A lysine just inside the N terminus of the target, an Fe2OG dioxygenase domain-containing protein from Synechococcus phage ACG-2014b, sits at one end of the binding site. It leads into an exposed strand, beside a helix bearing leucines. The starting design, a 69-residue minibinder, pairs its first strand with the target's and lays its own helix alongside.

Target sequence: MKKILFVENFLSQEECEFCINFFDSKMGDSFQYGDNNTTPLDLLPYEKDFSIFNERTINLCKSLYPSEYTISNNELVKWYPGISSMKLHLDFSTDIWSAIVYLNDGYYGGKTFFENTMEITPKKGSIVLFSGSKIPHGVTPLINGNRYTLAYWISENV

Starting binder: MKQNVILFLDDGGIVRILIYDDGKIKVYYYTKDGEETEDEDIDPDDIEIFFDDEEVREFVENVLKNFFK

This is the structural model for those sequences.
Amino acid sequence: MKKILFVENFLSQEECEFCINFFDSKMGDSFQYGDNNTTPLDLLPYEKDFSIFNERTINLCKSLYPSEYTISNNELVKWYPGISSMKLHLDFSTDIWSAIVYLNDGYYGGKTFFENTMEITPKKGSIVLFSGSKIPHGVTPLINGNRYTLAYWISENV
Amino acid sequence: MKQNVILFLDDGGIVRILIYDDGKIKVYYYTKDGEETEDEDIDPDDIEIFFDDEEVREFVENVLKNFFK
């Protein structure tokens, strides 16, 4: 299944700023480079703070396929120019949906891309939703500007 | 506030739902062959979508129900 859903104005400007400020308040000046040279903040401990966004994202999944869903993981992620990227990959087979919310824009590079050469141009407040366990995807190198995203991995309860 | 919902289908077709600040809703379906099907302004309190493709119809109905309460 190669359906890709893109929604502009999924989060308001104020909601995007809330997410960025939340990241900065928890991470401060910490710099932790994971496998993609990014700094992730795990959001599972903060379910109440993100309940509105979590429910909205679950409802978006239901618009593609009605089911009962669980958020397997969600993160706020900061990406750094010159070093952050994500190679083409598949997510875990149990995660039916992957979602990326673009919390800011105006940077160069840092585009979500798919194996079919399709790229998503980031726009603040937009979300892209796709089956990351079925569609190989990555992020092009971030060249200029910092990038903040809110990411979801979602499994079906069954 | 304007919302733009775009679904890229497996076969290369595209569904687009535009939701305007005044509550007006427009739906466009572009088939893989380039045929365009446009629906009328949609009443959010009575969601009936007249498209031939059941999957497209169900998607539009689900989006409208899930984002408009």

All structures and outcomes here come from computation, with nothing measured in the laboratory. Every substitution is in the binder, and each mutant is built on and compared with the incumbent, the best design so far.

## Mutant 1

Q: Leucine 7, in the binder's first strand, rests against target Lys3, Leu5 and Leu64. What follows from changing leucine 7 to tryptophan?

A: The mutant scores below the starting design and is dropped. No reliable binding arrangement emerges, perhaps because the indole is too bulky for this space.

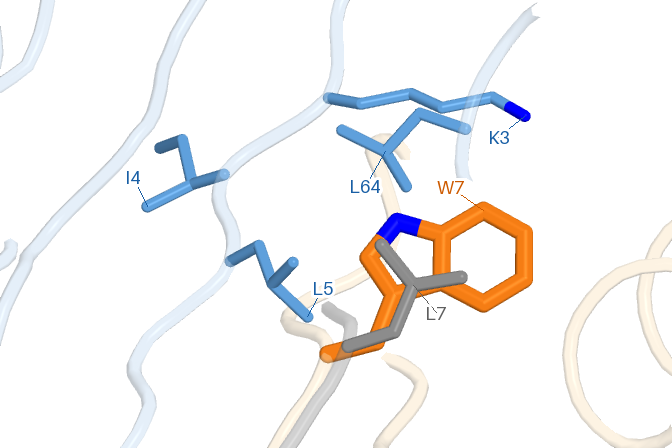
Leucine 7 to tryptophan near target Lys3, Leu5 and Leu64, with the old side chain gray, the new one orange and target residues blue. These views use one predicted model apiece and draw its polar contacts as dashes; the discussion ignores those that don't recur across predictions.

## Mutant 2

Q: Binder Asp10, in a loop, hydrogen-bonds to the backbone of target Lys2 and Lys3. In the binder's helix, Glu55 forms a salt bridge with target Lys3, and Val63 grazes target Ser63. What if aspartate 10, glutamate 55 and valine 63 all change to glutamine?

A: A far weaker binder is expected, and it is discarded. Its placement is uncertain. Removing negative charge beside the target's lysines may hurt, as may putting a polar group at the helix's valine position.

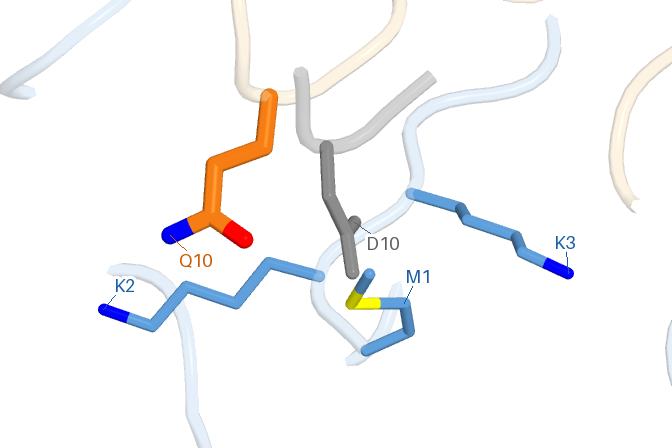
Aspartate 10 to glutamine near target Met1, Lys2 and Lys3.

## Mutant 3

Q: Binder Phe8 pairs with the backbone of target Ile4 and contacts Ile4 and Met118. Binder Phe59 covers target Leu5 and Leu64, and binder Asn62 meets target Ser63. How do phenylalanine 8 to lysine, phenylalanine 59 to tyrosine and asparagine 62 to leucine fare?

A: Together they score far below the incumbent and are rejected. The complex cannot be modelled with confidence. A lysine facing hydrophobic residues is one possible cause.

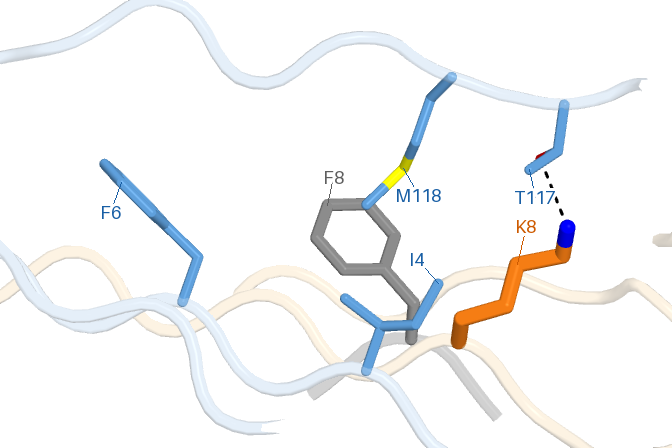
Phenylalanine 8 to lysine near target Ile4, Phe6 and Met118.

## Mutant 4

Q: Binder Ile6 pairs with the backbone of target Phe6, binder Phe8 lies against target Ile4 and Met118, and binder Phe50 sits in a loop without lasting target contact. What comes of isoleucine 6 to threonine, phenylalanine 8 to tyrosine and phenylalanine 50 to serine?

A: This mutant scores above the starting design and becomes the incumbent. Threonine and tyrosine keep their predecessors' contacts, while binder Lys2 loses a hydrogen bond to target Asn9. The contacts do not explain the gain.

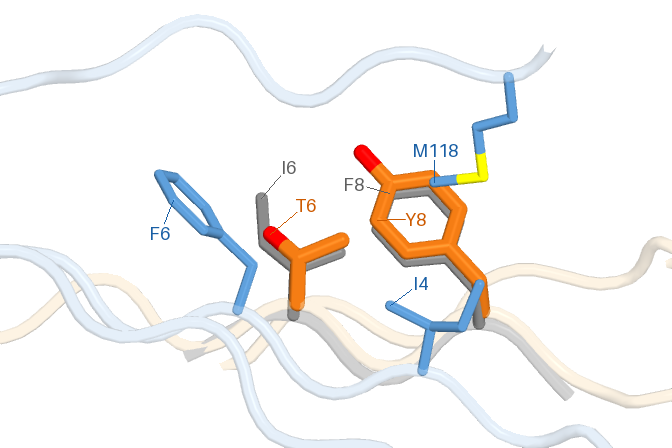
Phenylalanine 8 to tyrosine and isoleucine 6 to threonine, with target Ile4, Phe6 and Met118.

## Mutant 5

Q: Binder Leu7 now touches target Lys3 and Leu5, and binder Asn62 touches target Ser63. What do leucine 7 to alanine and asparagine 62 to valine do?

A: Weaker binding is expected, so the incumbent stays. Both new side chains only brush the target. Given the tryptophan result, position 7 may need a medium-sized side chain, though the valine could share the blame.

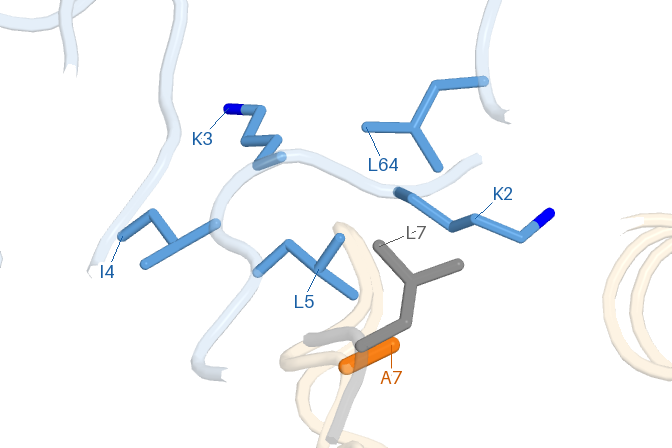
Leucine 7 to alanine near target Lys3, Ile4 and Leu5.

## Mutant 6

Q: Binder Leu9, in the first strand, just reaches target Lys3. Binder Asp53, in a loop, and Glu61, in the helix, have no regular target partner. What about leucine 9 to tyrosine, aspartate 53 to leucine and glutamate 61 to aspartate?

A: The combination scores far below the incumbent and is set aside. Without a dependable model of the complex, the cause is unclear.

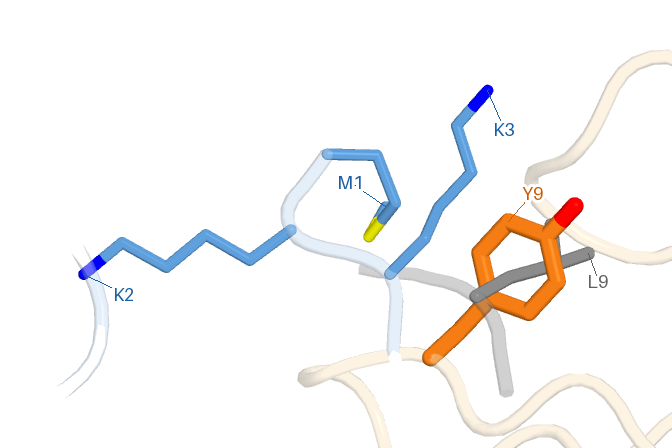
Leucine 9 to tyrosine near target Met1, Lys2 and Lys3.

## Mutant 7

Q: Binder Lys2 grazes target Asn9, binder Asn4 pairs with the backbone of target Glu8, and binder Asn66 skims the target helix. How do lysine 2 to glutamate, asparagine 4 to lysine and asparagine 66 to tryptophan compare?

A: They are expected to give a weaker binder and are not kept. Yet the glutamate makes a backbone hydrogen bond to target Asn9, and the tryptophan lies against target Phe10, Asn59 and Leu60. The lysine keeps the pairing but forms no salt bridge. These contacts leave the loss unexplained.

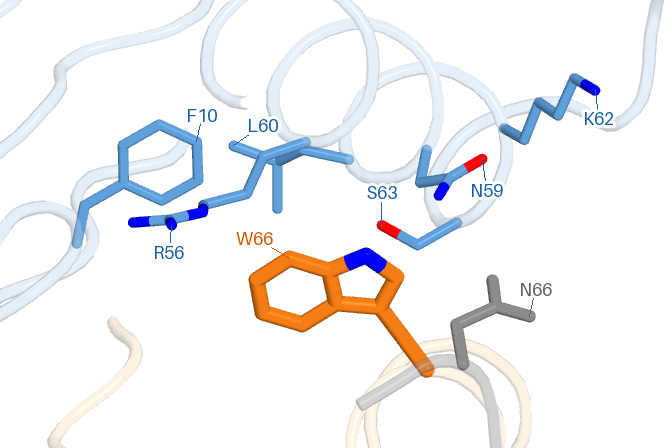
Asparagine 66 to tryptophan near target Phe10, Asn59 and Leu60.

## Mutant 8

Q: Binder Asn4 lies against target Glu8, and binder Phe59 against target Leu5 and Leu64. What is the effect of asparagine 4 to arginine with phenylalanine 59 to aspartate?

A: A stronger binder is expected, and it takes over as incumbent. The arginine adds a salt bridge to target Glu8, and the aspartate forms one with target Lys3. Binder Val5 and Phe67 also gain contact with the target strand. Matching charges probably outweighs the lost aromatic packing, although neither substitution is tested alone.

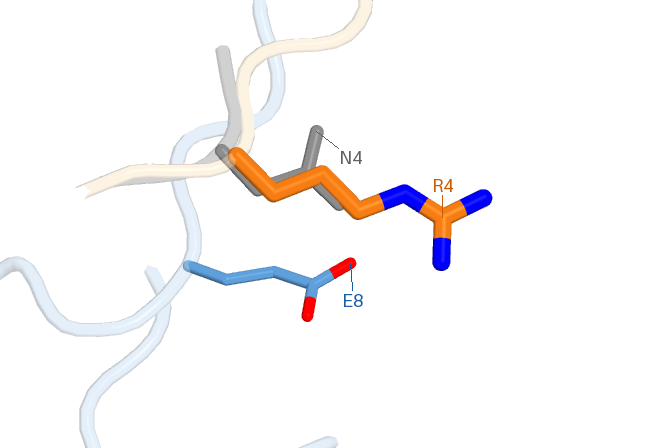
Asparagine 4 to arginine beside target Glu8.

## Mutant 9

Q: Binder Thr6 pairs with the backbone of target Phe6, and binder Asn62 now only grazes target Ser63. What happens with threonine 6 to alanine and asparagine 62 to aspartate?

A: The mutant falls far below the incumbent in score and is dropped. Both positions keep their contacts, though binder Val5 leaves target Leu5. Alanine favors strands less than threonine does and aspartate is a poor helix former, so the cost may lie in the binder's own structure.

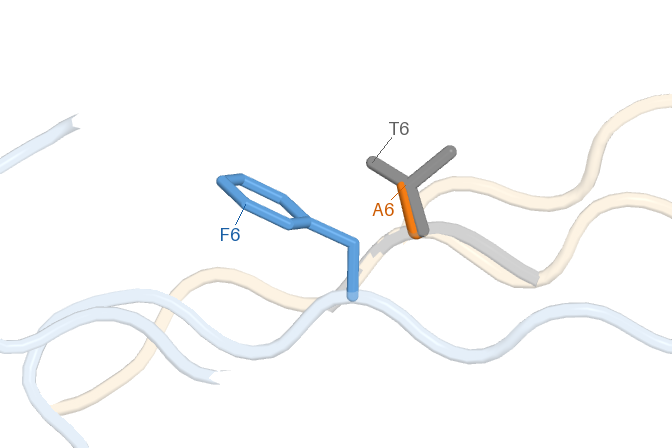
Threonine 6 to alanine beside target Phe6.

## Mutant 10

Q: In the binder's helix, Asn62 brushes target Ser63 and Asn66 rests on it. Where do asparagine 62 to histidine and asparagine 66 to glutamine leave the design?

A: It scores below the incumbent, which is retained. The larger side chains make the same contacts, offering no clear reason for the drop.

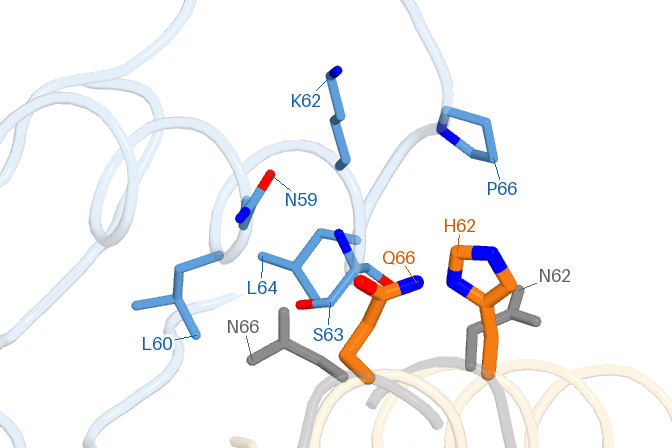
Asparagine 66 to glutamine and asparagine 62 to histidine, near target Asn59, Ser63 and Leu64.

## Mutant 11

Q: Binder Lys2 grazes target Asn9, binder Tyr8 covers target Ile4 and Met118, and binder Asp10 hydrogen-bonds to the backbone of target Lys2 and Lys3. What results from lysine 2 to arginine, tyrosine 8 to lysine and aspartate 10 to asparagine?

A: Expected binding is weaker, and the mutant is rejected. The new lysine hydrogen-bonds to target Thr117 but gives up the ring's hydrophobic packing. The asparagine keeps the hydrogen bonds, while binder Arg4 loses its salt bridge. The lost packing and charge pairing plausibly both contribute.

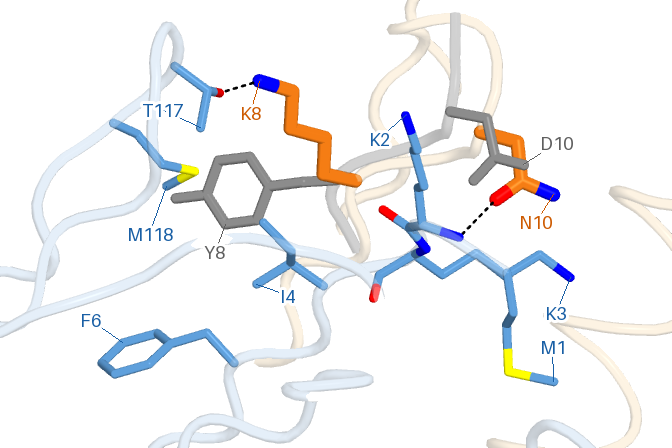
Tyrosine 8 to lysine and aspartate 10 to asparagine, with target Lys2, Lys3, Ile4, Thr117 and Met118.

## Mutant 12

Q: Binder Leu9 still makes only glancing contact with target Lys3. What does leucine 9 to tyrosine do alone?

A: It scores above the incumbent and replaces it. The ring lies against target Met1 and Lys3. Binder Asp10 pairs backbones with target Lys2, losing its bond to Lys3, and binder Asp11 and Glu55 reach target Met1. The larger side chain seems to engage the target's N terminus better, which suggests that mutant 6 suffered from its other substitutions.

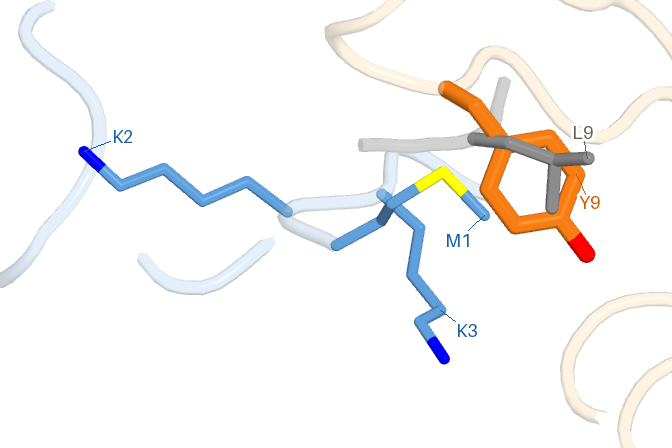
Leucine 9 to tyrosine alone, with target Met1, Lys2 and Lys3.

## Mutant 13

Q: Binder Val5 touches target Leu5 and Val7, while binder Arg16, in the second strand, has no persistent target contact. How do valine 5 to isoleucine and arginine 16 to lysine perform?

A: The pair is expected to make a stronger binder and is carried forward. The isoleucine contacts only target Val7, and binder Phe67 settles against target Leu60. A subtle repacking may be responsible.

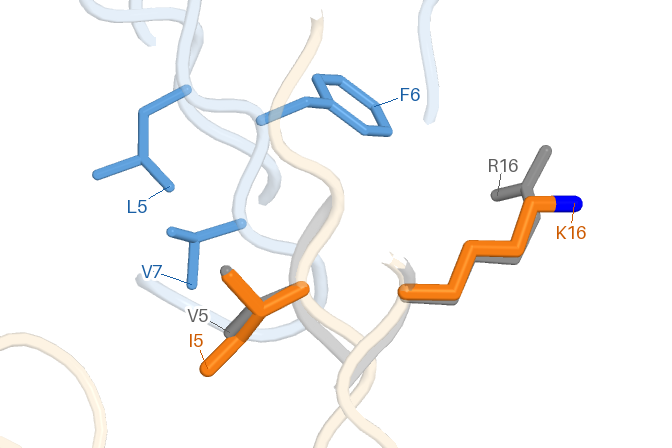
Valine 5 to isoleucine and arginine 16 to lysine, with target Leu5, Phe6 and Val7.

## Mutant 14

Q: Binder Thr6 pairs with target Phe6, and binder Tyr9 covers target Met1 and Lys3. What if threonine 6 to isoleucine and tyrosine 9 to leucine restore the original residues?

A: The result scores below the incumbent, so both reversals are discarded. The isoleucine adds packing against target Phe6, but the contacts with target Met1 disappear. That mirrors mutant 12 and points to the missing tyrosine.

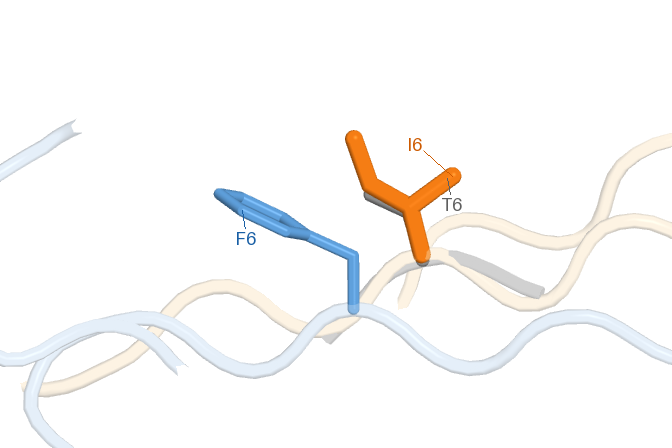
Threonine 6 to isoleucine beside target Phe6.

## Mutant 15

Q: Neither Glu61 nor Lys65 in the binder's helix regularly touches the target. What follows from glutamate 61 to aspartate and lysine 65 to phenylalanine?

A: A much weaker binder is expected, and the incumbent stands. No target contact changes. The helix itself may suffer, since aspartate supports it less well than glutamate, and the original residues, a turn apart, could form a salt bridge.

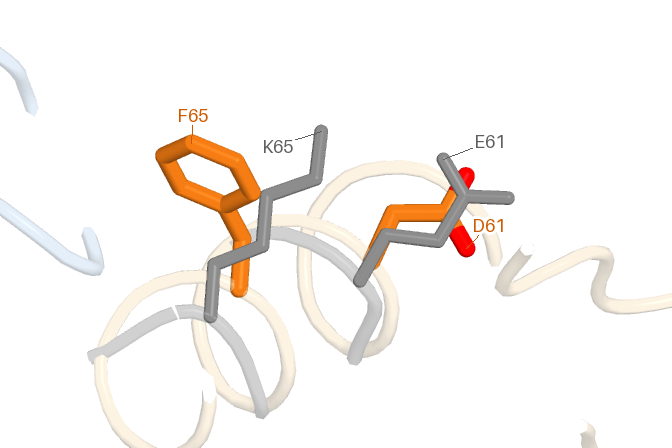
Glutamate 61 to aspartate and lysine 65 to phenylalanine, with no target residue close enough to draw.

## Mutant 16

Q: Binder Thr37 and Asp39, in the fourth strand, and Phe68, at the helix's end, also lack lasting target contacts. What comes of threonine 37 to leucine, aspartate 39 to serine and phenylalanine 68 to leucine?

A: Scoring above the incumbent, this mutant succeeds it. The new residues stay clear of the target. Binder Asp59 gains contact with target Leu64, and binder Phe67 with target Phe10, while binder Tyr9 leaves target Met1 and binder Asp10 loses its hydrogen bonds. The benefit is presumably indirect.

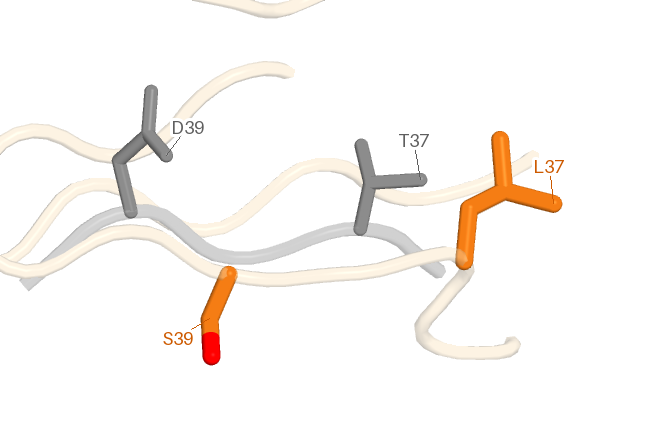
Threonine 37 to leucine and aspartate 39 to serine, with no target residue close enough to draw.

## Mutant 17

Q: Binder Asp53, Glu61 and Lys65 remain without steady target partners. How do aspartate 53 to leucine, glutamate 61 to aspartate and lysine 65 to phenylalanine fare together?

A: They score far below the incumbent and are dropped. None engages the target, and binder Tyr9 and Asp10 even regain their lost contacts, though binder Gln3 loses a hydrogen bond. The aspartate at 61 also appears in mutants 6 and 15, making it a suspect, but it is never isolated.

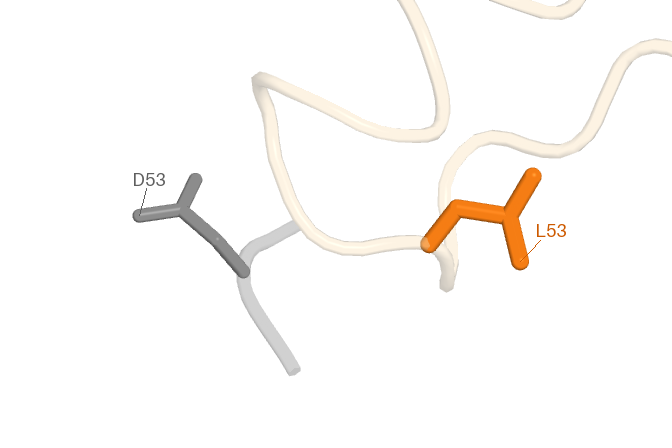
Aspartate 53 to leucine, with the old binder superimposed on the new pose and no target residue close enough to draw.

## Mutant 18

Q: Binder Thr6 pairs with target Phe6, binder Tyr8 covers target Ile4 and Met118, and binder Asp59 forms a salt bridge with target Lys3. What do threonine 6 to methionine, tyrosine 8 to isoleucine and aspartate 59 to arginine produce?

A: Far weaker binding is expected, and the mutant is rejected. Methionine and isoleucine preserve the old contacts, but the arginine puts positive charge next to target Lys3, and binder Tyr9 loses its contact with that lysine. Repulsion in place of attraction is the likeliest cause.

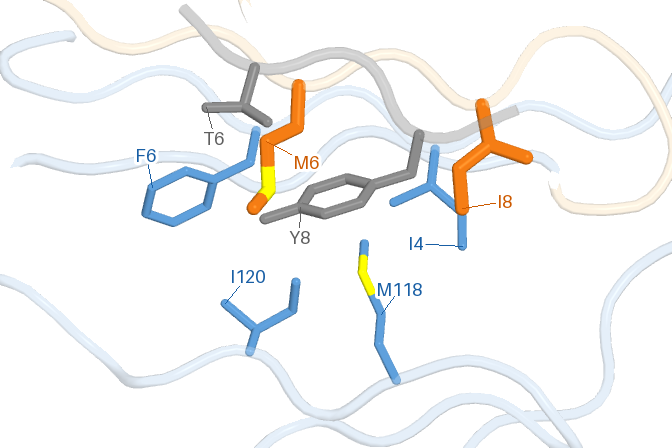
Tyrosine 8 to isoleucine and threonine 6 to methionine, with target Ile4, Phe6, Met118 and Ile120.

## The final design

Mutant 16 is the overall best, carrying the substitutions of mutants 4, 8, 12 and 13 with its own. It scores far above the starting design, and its interface is modelled with confidence.

Final binder: MKQRITLYYDDGGIVKILIYDDGKIKVYYYTKDGEELESEDIDPDDIEISFDDEEVREDVENVLKNFLK

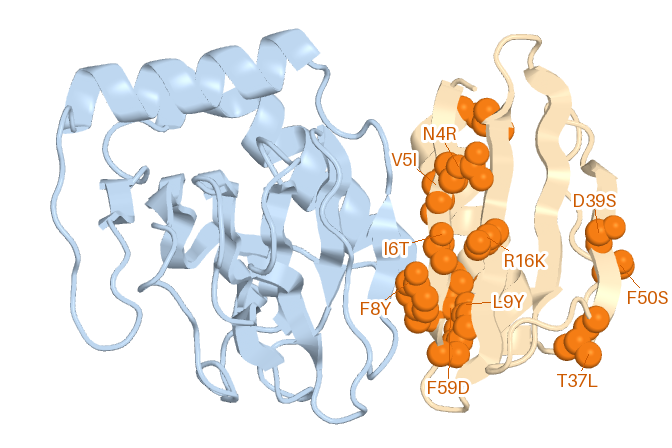
The final complex, with the target pale blue, the binder pale orange and side chains that differ from the start as orange spheres.

## What this target wants

The predictions favor a binder strand whose positions 4, 6 and 8 pair with the backbone of target Glu8, Phe6 and Ile4. Along it they favor arginine at 4 for a salt bridge, isoleucine at 5 against target Val7, strand-forming threonine at 6, leucine at 7 against target Leu5, and an aromatic ring at 8 over target Ile4 and Met118. Target Lys3 is best met by tyrosine at 9 and the acidic Glu55 and Asp59 of the binder's helix, with binder Asp10 beside target Lys2. Further along that helix, asparagines at 62 and 66 meet target Ser63, and phenylalanine at 67 contacts target Val7, Phe10 and Leu60.

The predictions disfavor positive charge near target Lys3, very large or very small side chains at binder position 7, lysine at 8, and substitutions likely to weaken the binder's strand or helix, even away from the target. Only the tyrosine at 9 and the tryptophan at 7 are tested singly, so the other preferences remain inferences.